The starting design is a 117-residue nanobody modelled against a plant protein of the leucine-rich repeat domain superfamily, from Pentapetalae. Every structure and every change in binding described here is a computed prediction, unconfirmed by measurement.

Target: MLKLRWTNLSGLVPLFLSQLTNLNFLDLSFNNLTGSITLELAKLTKLGALHLDRNKLIGTIPESFGAFIENDPDLYLSHNRLTGDIPKSLGYIKFTVIDFSRNQLTGDFSMFFWDK

Starting nanobody: QVQLVESGGGLVQAGDSLRLSCAASGRTSSISEMGWFRQAPGKERERVASITISDGSTDYADSVKGRFTISRDNAKRTLYLQMNTLKPEDTAVYYCAAATTDLVLYWGQGTQVTVSS

The two are predicted to dock like this:
Amino acid sequence: MLKLRWTNLSGLVPLFLSQLTNLNFLDLSFNNLTGSITLELAKLTKLGALHLDRNKLIGTIPESFGAFIENDPDLYLSHNRLTGDIPKSLGYIKFTVIDFSRNQLTGDFSMFFWDK
Amino acid sequence: QVQLVESGGGLVQAGDSLRLSCAASGRTSSISEMGWFRQAPGKERERVASITISDGSTDYADSVKGRFTISRDNAKRTLYLQMNTLKPEDTAVYYCAAATTDLVLYWGQGTQVTVSS
Repeated sequence: MLKLRWTNLSGLVPLFLSQLTNLNFLDLSFNNLTGSITLELAKLTKLGALHLDRNKLIGTIPESFGAFIENDPDLYLSHNRLTGDIPKSLGYIKFTVIDFSRNQLTGDFSMFFWDK
Repeated sequence: QVQLVESGGGLVQAGDSLRLSCAASGRTSSISEMGWFRQAPGKERERVASITISDGSTDYADSVKGRFTISRDNAKRTLYLQMNTLKPEDTAVYYCAAATTDLVLYWGQGTQVTVSS
């Protein structure tokens, strides 16, 4: 596992983290990270939890996050500046908790509850 | 945060009925949608029934229409699934799920339903 919570990280989410494919826990919360979430984080398919909450991340939640189906990670992306729709690839109903609160996202989780 | 706990599963014979319960606790006032989902061995999880809290609207998978009824007791913060005329193909782990207006999705840990022929 890798915990870098409250470490004054700034700039982009480091790309090298995507190479640590055996990680089961990644916490980058409570920092000053900016820019978009790299779609390459979806290579961390063994995660049980991903914490990116409470940063300054922008852009959309990557559609590639649908690849997290192996370990059904909790996803904490709250308190950022994320925009766009919730990815339809997250229609897999295996997550224990998904928290996308306190962003600028559109849509909701109703797509999991309605026929269509 | 919200906790969801399912109960009422078990082993029954084809044609029997069961009623599942899902007790919600914690900060439940923001829940806007609730539903029942199931997963049989080797299959993907599928929606069974759902209810919108604000107006009570319901929706059902075609495979359960006319046999299953979703309902909610607002005072007890409990979601129910009445399952009538059970078939062996209804055998699965049944999960309760809730979505909040502020974009959080919660799942219960599931209850097993087994229908023998």

Numbering runs sequentially along each chain, with no antibody scheme. The binder's CDR3 loop lies along a target strand, where its Leu103, Leu105 and neighbouring framework Trp107 form backbone hydrogen bonds with target Phe100, Ile98 and Thr96, respectively. Residues from all three CDRs and the framework gather around target Phe113, while CDR1 and CDR2 meet target Trp114.

Q: Binder Leu103 rests its side chain against target Phe100, Leu105 and Asp108. Does L103V give the target a stronger predicted partner than the starting design?

A: No, a far weaker one. The variant cannot be placed reliably on the target, so there are no contacts to explain the loss. Valine's shorter reach may matter in this particular sequence.

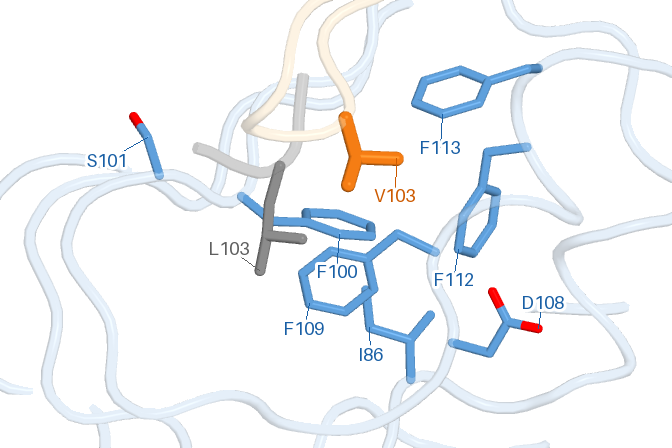
L103V near target Phe100, Asp108 and Phe109, with the old side chain in gray, the new one in orange and the target's residues in blue. In every panel, a dashed line is a polar contact in that particular model; the discussion ignores those that don't recur across predictions.

Q: Binder Thr52 grazes target Trp114, and binder Val104 lies against target Asp99. Would swapping the starting design for T52S + V104I improve predicted binding?

A: Yes, and this becomes the best design so far. Ser52 sits more fully against target Trp114 and Ile104 keeps the Asp99 contact, although binder Asp59 loses a hydrogen bond to the backbone of target Asp115. Dropping threonine's methyl group may let the ring settle closer, but neither substitution can take the credit alone.

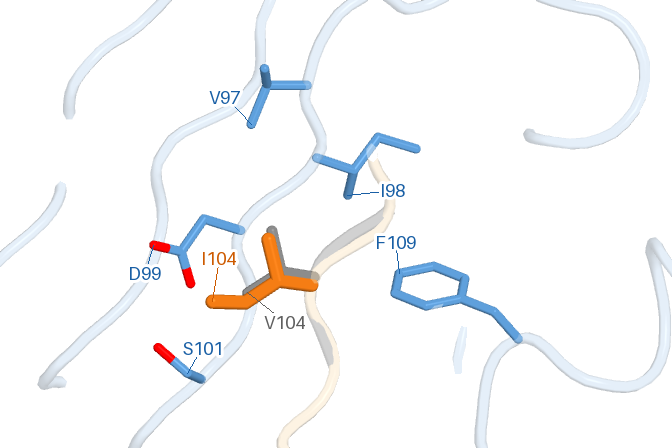
V104I beside target Val97, Asp99 and Ser101.

Q: Binder Glu33, in CDR1, touches target Ser110 and Phe113 and hydrogen-bonds to Trp114. Is E33V worth pursuing?

A: Yes, it is predicted to bind better, and it carries forward. Val33 gives up the hydrogen bond but lies against all the same target residues, and binder Asp59 regains its bond to target Asp115. A compact nonpolar side chain probably suits these aromatic rings better than a charge that is costly to take out of water.

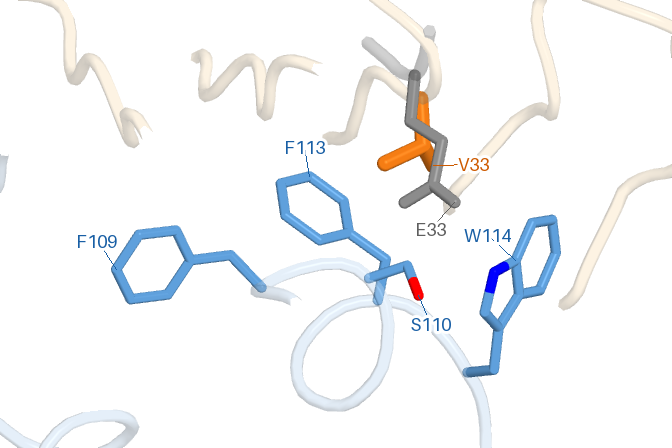
E33V among target Ser110, Phe113 and Trp114.

Q: Binder Ser52 meets target Trp114, while binder Leu105 nestles among target Ile98, Phe109, Phe112 and Phe113. What happens to predicted affinity with S52L + L105A?

A: It falls sharply, and the pair is dropped. Leu52 still meets the tryptophan. Ala105 keeps its backbone bond, but its side chain reaches only target Phe109. A hollow in this hydrophobic cluster is the likely cause, though the round does not separate the substitutions.

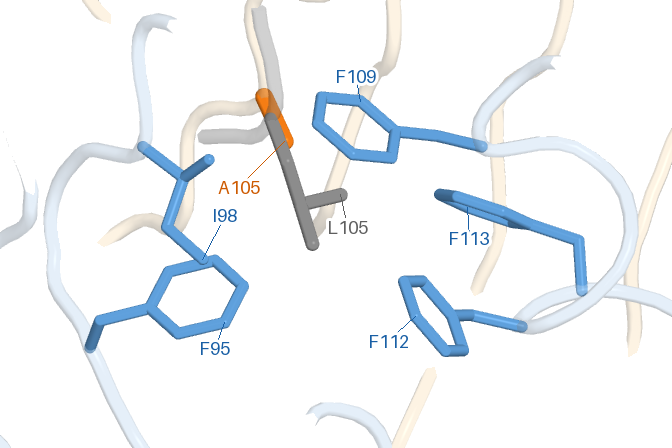
L105A facing target Ile98, Phe109, Phe112 and Phe113.

Q: In CDR2, binder Ser50 and Asp59 both touch target Trp114, and they hydrogen-bond to the target backbone at Phe113 and Asp115, respectively. True or false: S50N + D59L strengthens predicted binding.

A: False; modelled binding gets weaker. Asn50 preserves serine's contacts, while Leu59 stays against the tryptophan but cannot make aspartate's hydrogen bond. That loss, or asparagine's extra bulk, may outweigh the relief of removing a negative charge near target Asp115.

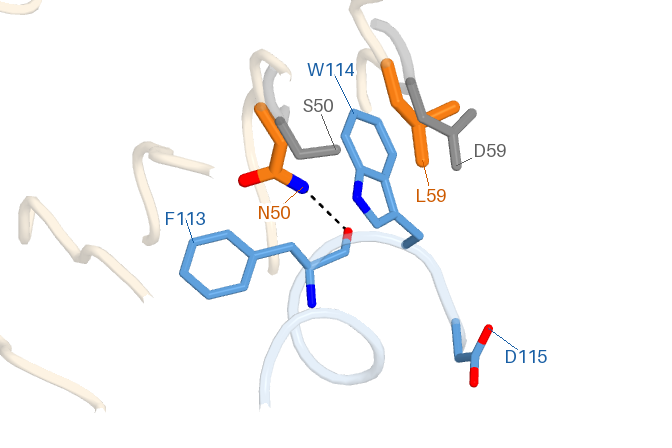
S50N + D59L beside target Phe113, Trp114 and Asp115.

Q: Binder Val33 lies against target Ser110, Phe113 and Trp114. True or false: V33Q is predicted to bind less tightly than the best design so far.

A: True, and by a wide margin, so valine stays. Gln33 hydrogen-bonds to target Trp114, as the original glutamate does, but valine's close packing disappears, along with binder Asp59's bond to the target. A snug fit appears to be worth more here than a polar link.

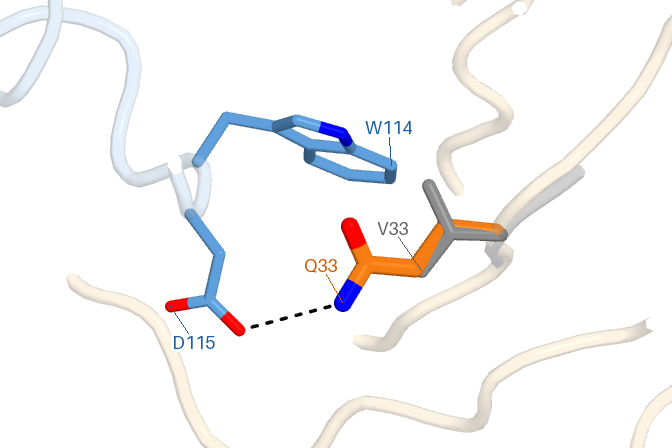
V33Q near target Trp114 and Asp115, with the old binder laid onto the new pose.

Q: Binder Ser50 bonds to the backbone of target Phe113 and touches both it and Trp114, while binder Tyr106 leans on target Val97. Does S50D + Y106F make a stronger predicted partner than the best design so far?

A: No, a much weaker one, with no dependable model of the complex. Aspartate is the likelier culprit, since it brings a charge against aromatic rings and cannot donate a hydrogen bond as serine can. The loss of tyrosine's hydroxyl may also contribute.

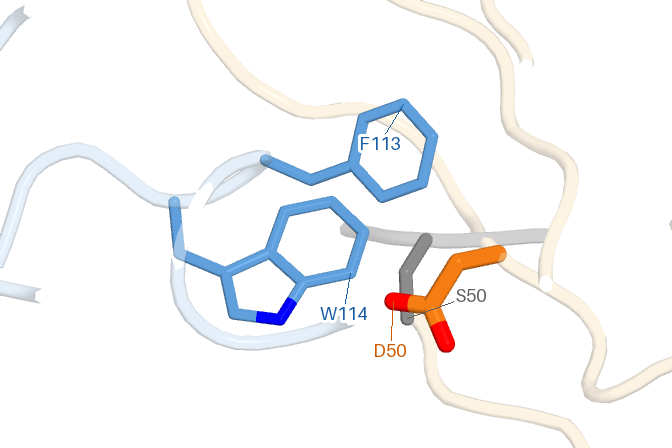
S50D next to target Phe113 and Trp114.

Q: Binder Asp59 contacts target Trp114 and bonds to the backbone of Asp115, while binder Asp102 only brushes target Ser101. Would switching to D59W + D102Q improve the design?

A: No, it is a large predicted setback, and the binder's placement becomes uncertain. A tryptophan may be too bulky beside the target's own, but its effect cannot be separated from the glutamine's.

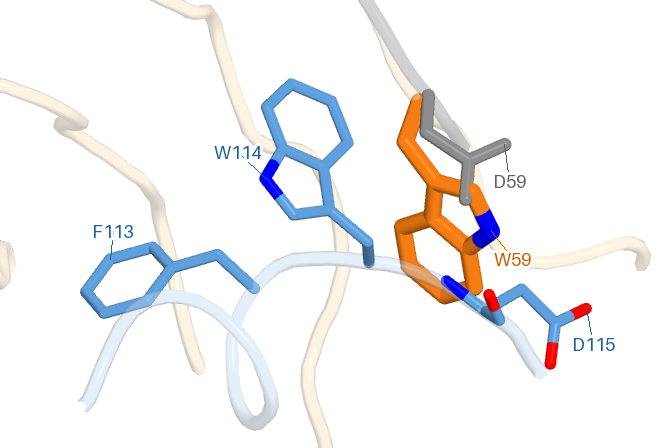
D59W near target Phe113, Trp114 and Asp115, with the variant laid onto the earlier design's pose.

Q: Binder Thr58, in CDR2, makes only glancing contact with target Trp114. Is T58Y worth pursuing?

A: Not for binding, which is predicted to be about unchanged, so threonine stays. Tyr58 is just as peripheral, which probably explains why its ring is tolerated. Binder Asp59 loses its hydrogen bond and binder Leu105 its contact with target Phe112, suggesting that neither interaction is essential.

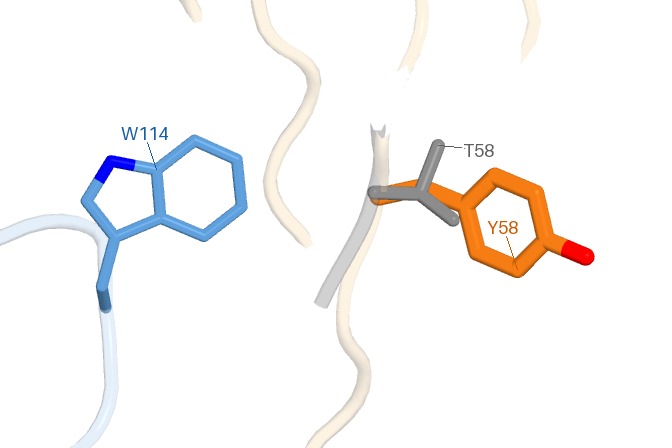
T58Y near target Trp114.

Q: Binder Ala97, at the base of CDR3, sits directly against target Phe113. What happens to predicted affinity when A97K is introduced?

A: It drops steeply, and no trustworthy bound arrangement emerges. Lysine is long and charged, and the space between binder and phenylalanine probably has room for little more than alanine's methyl group.

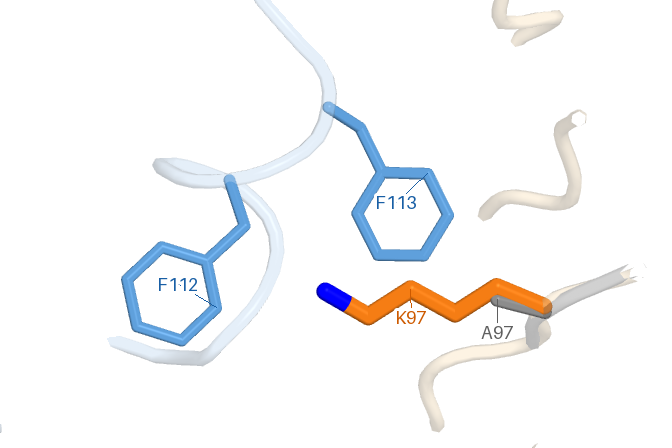
A97K beside target Phe112 and Phe113, with the variant laid onto the earlier design's pose.

Q: Binder Ala98 skims target Phe113, and binder Leu103 touches target Phe100, Leu105 and Asp108. True or false: A98V + L103Y strengthens predicted binding.

A: False; computed binding gets far weaker. Yet Tyr103 keeps leucine's contacts, reaches target Ile86, Thr106 and Gly107, and hydrogen-bonds to the target backbone at Leu105 and Gly107. Val98 remains marginal, and binder Leu105 loses touch with target Phe112. These contacts do not explain so large a loss, a reminder that a busier interface need not be a better one.

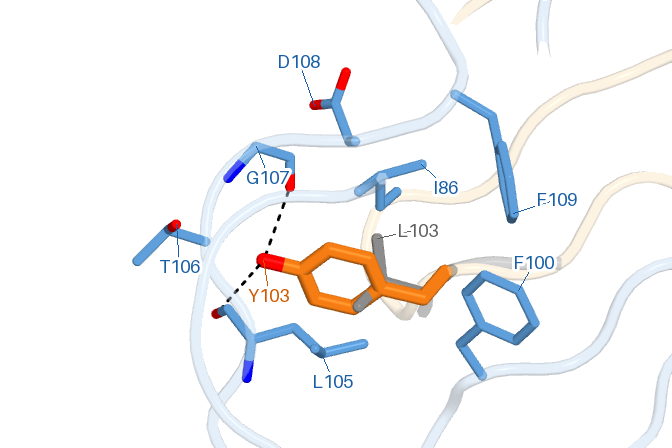
L103Y among target Ile86, Phe100, Leu105, Gly107 and Asp108.

Q: Binder Asp55, in CDR2, has no consistent target contact, while binder Leu103 still rests on target Phe100, Leu105 and Asp108. True or false: D55S + L103V is predicted to bind less tightly than the best design so far.

A: False; it is predicted to bind more tightly, and both substitutions carry forward. Val103 keeps the backbone bond and trades target Leu105 for Phe109. Binder Ile104 gains target Ser101, while binder Leu105 parts from target Phe112. Since L103V alone fares badly in the starting design, its effect may depend on the substitutions adopted since, or removing the charge at binder position 55 may supply the gain.

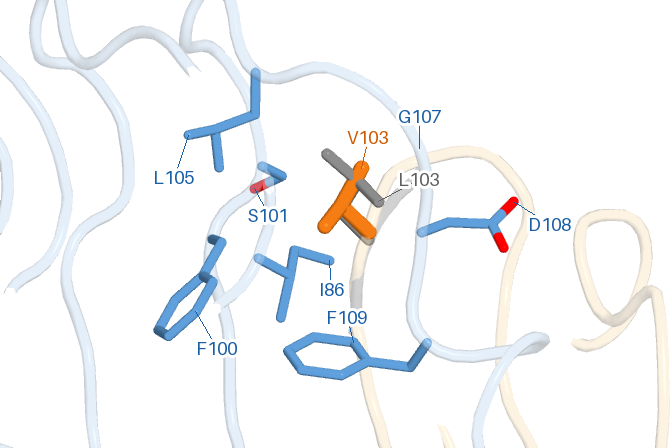
L103V among target Phe100, Ser101, Asp108 and Phe109.

Q: Binder Ser55 makes no lasting contact, and binder Leu105 now sits among target Ile98, Phe109 and Phe113. Does S55D + L105F give the target a stronger predicted partner?

A: No, a far weaker one, whose position on the target is unresolved. Phenylalanine might crowd the cluster, or the restored charge might hurt, and this round cannot tell which.

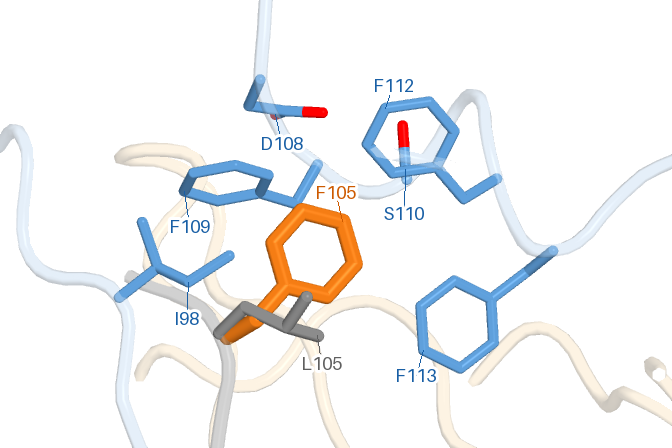
L105F near target Ile98, Phe109 and Phe113, with the variant laid onto the earlier design's pose.

Q: Would L105F alone, replacing the binder leucine between target Ile98, Phe109 and Phe113, improve on the best design so far?

A: No, it is a major predicted setback, again without a reliable complex. The phenylalanine is thus enough to do the damage with binder Ser55 in place. Hydrophobicity alone seems insufficient at this site, where a rigid ring probably fits poorly.

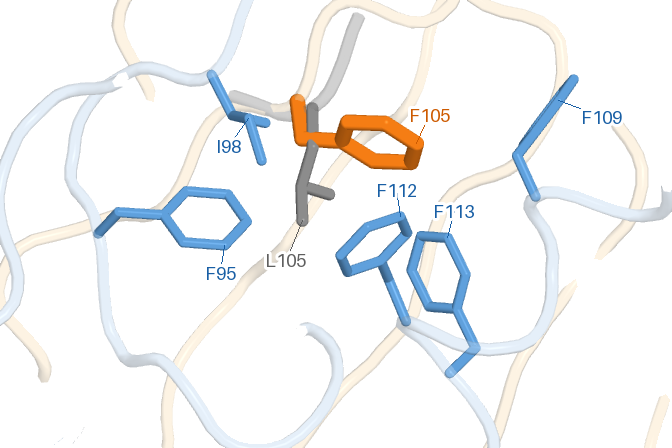
L105F facing target Phe95, Ile98, Phe109 and Phe113.

Q: Binder Val33 presents its methyl groups to target Ser110, Phe113 and Trp114. Is V33T worth pursuing?

A: No, it is expected to bind much worse, and its contacts cannot be assigned with confidence. Threonine has nearly valine's shape but replaces a methyl with a hydroxyl. Together with the glutamate and glutamine results, this points to a preference for nonpolar surface here.

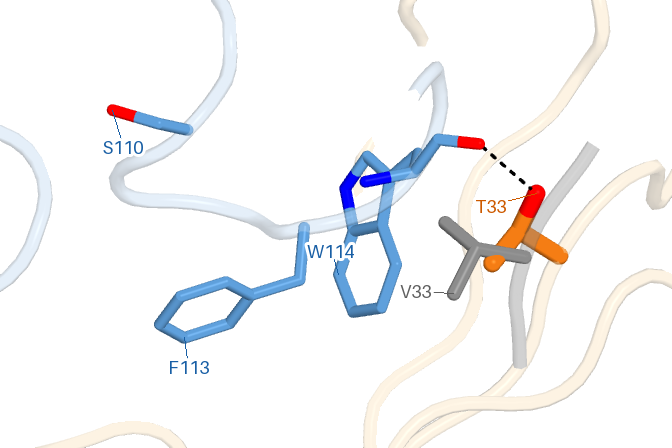
V33T beside target Ser110, Phe113 and Trp114.

Q: Binder Ile51 hardly reaches target Trp114, whereas binder Ser52 sits against it. What does I51L + S52G do to predicted affinity?

A: It lowers it greatly. Leu51 stays at the fringe, and Gly52 retains only faint contact with the tryptophan. Glycine removes a side chain and may loosen CDR2, though the leucine could also disturb the loop's support.

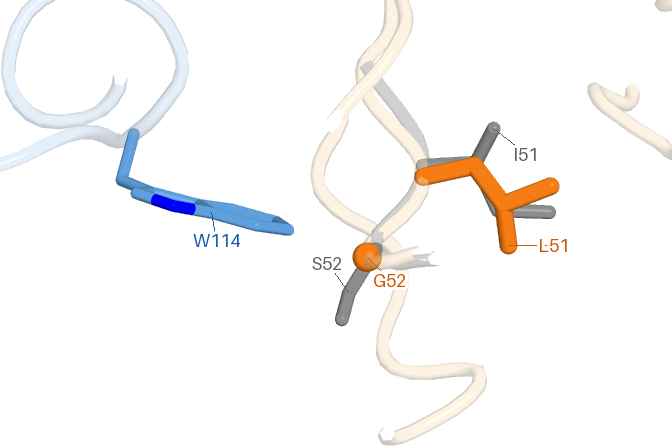
I51L + S52G next to target Trp114.

Q: Binder Gly35, in CDR1, lies just within reach of target Phe113. True or false: G35V strengthens predicted binding.

A: False; modelled binding is far weaker, with no settled placement for the binder. Having no side chain may be glycine's contribution, leaving space for the target's ring that valine would occupy.

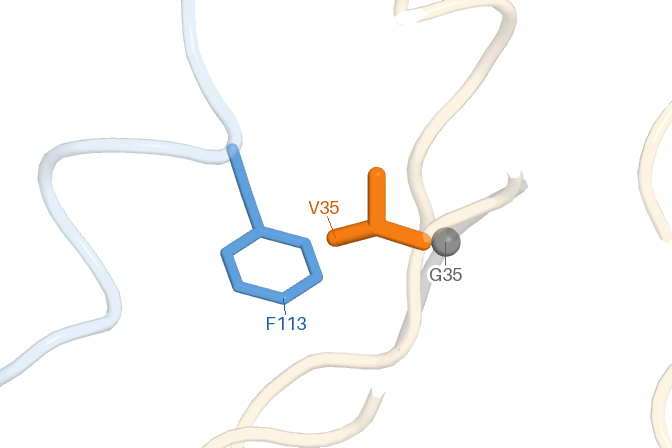
G35V beside target Phe113, with the variant laid onto the earlier design's pose.

Q: Binder Ser32 lightly touches target Ser110, and binder Ala99 is tucked against target Phe109 and Phe113. True or false: S32I + A99D is predicted to bind less tightly than the best design so far.

A: True, far less tightly, and the modelled complex is too uncertain to read. Burying a carboxylate against phenylalanines is a plausible cause, although the bulkier Ile32 may share the blame.

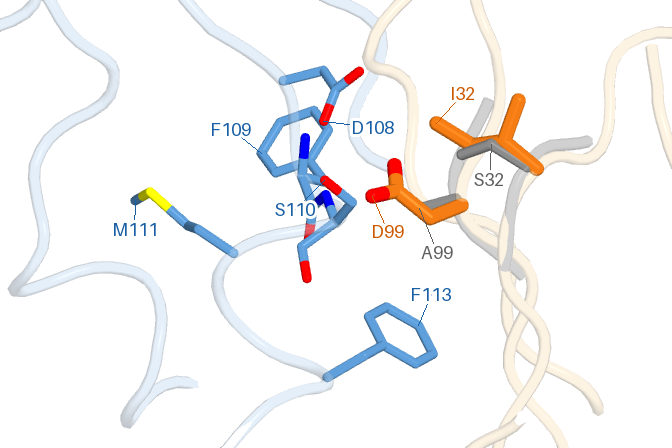
S32I + A99D near target Phe109, Ser110 and Phe113, with the variant laid onto the earlier design's pose.

Q: Binder Leu105 bonds to the backbone of target Ile98 and fills the space between that residue, Phe109 and Phe113. Does L105A on its own make a stronger predicted partner?

A: No, a much weaker one, lacking any convincing fit to the target. The alanine is harmful even without its earlier companion, S52L. With both smaller and larger replacements disfavored, leucine appears to match the size of this pocket.

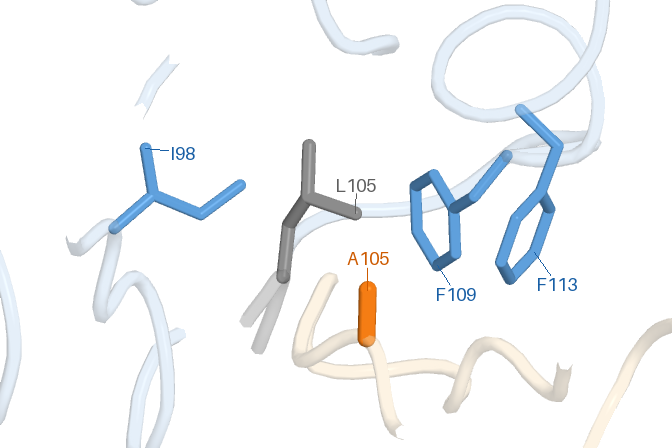
L105A facing target Ile98, Phe109 and Phe113.

The best design overall carries E33V + T52S + D55S + L103V + V104I. It is predicted to bind far better than the starting design, and its interface is modelled with confidence.

Final nanobody: QVQLVESGGGLVQAGDSLRLSCAASGRTSSISVMGWFRQAPGKERERVASISISSGSTDYADSVKGRFTISRDNAKRTLYLQMNTLKPEDTAVYYCAAATTDVILYWGQGTQVTVSS

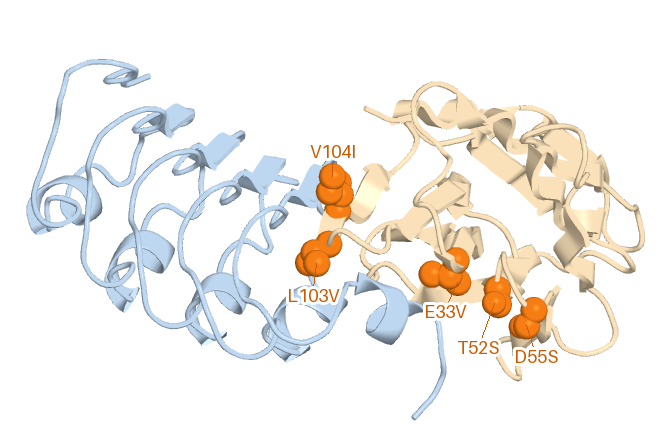
The whole final complex, with the target in pale blue, the binder in pale orange and the side chains that differ from the start as orange spheres.

The predictions favor a binder that pairs its backbone with the target from Thr96 to Phe100 and fits closely around target Phe109, Phe113 and Trp114. Binder positions 103, 105 and 107 supply the backbone bonds, and leucine at 105 also fills the hydrophobic cluster. Valine at 103, isoleucine at 104 and serine at 55 belong to the best combination, though none is shown to help alone.

Around the target's aromatic rings, the models prefer small binder side chains: nonpolar valine at 33, glycine at 35, alanine at 97 and 99, and serine at 50 and 52. The evidence for 50, 52 and 99 comes only from paired substitutions, as does the case for keeping Asp59. The predictions argue against polar residues at 33, added bulk or charge beside target Phe113, and shrinking or enlarging binder Leu105. On this surface, they tend to reward a close nonpolar fit over extra side-chain hydrogen bonds.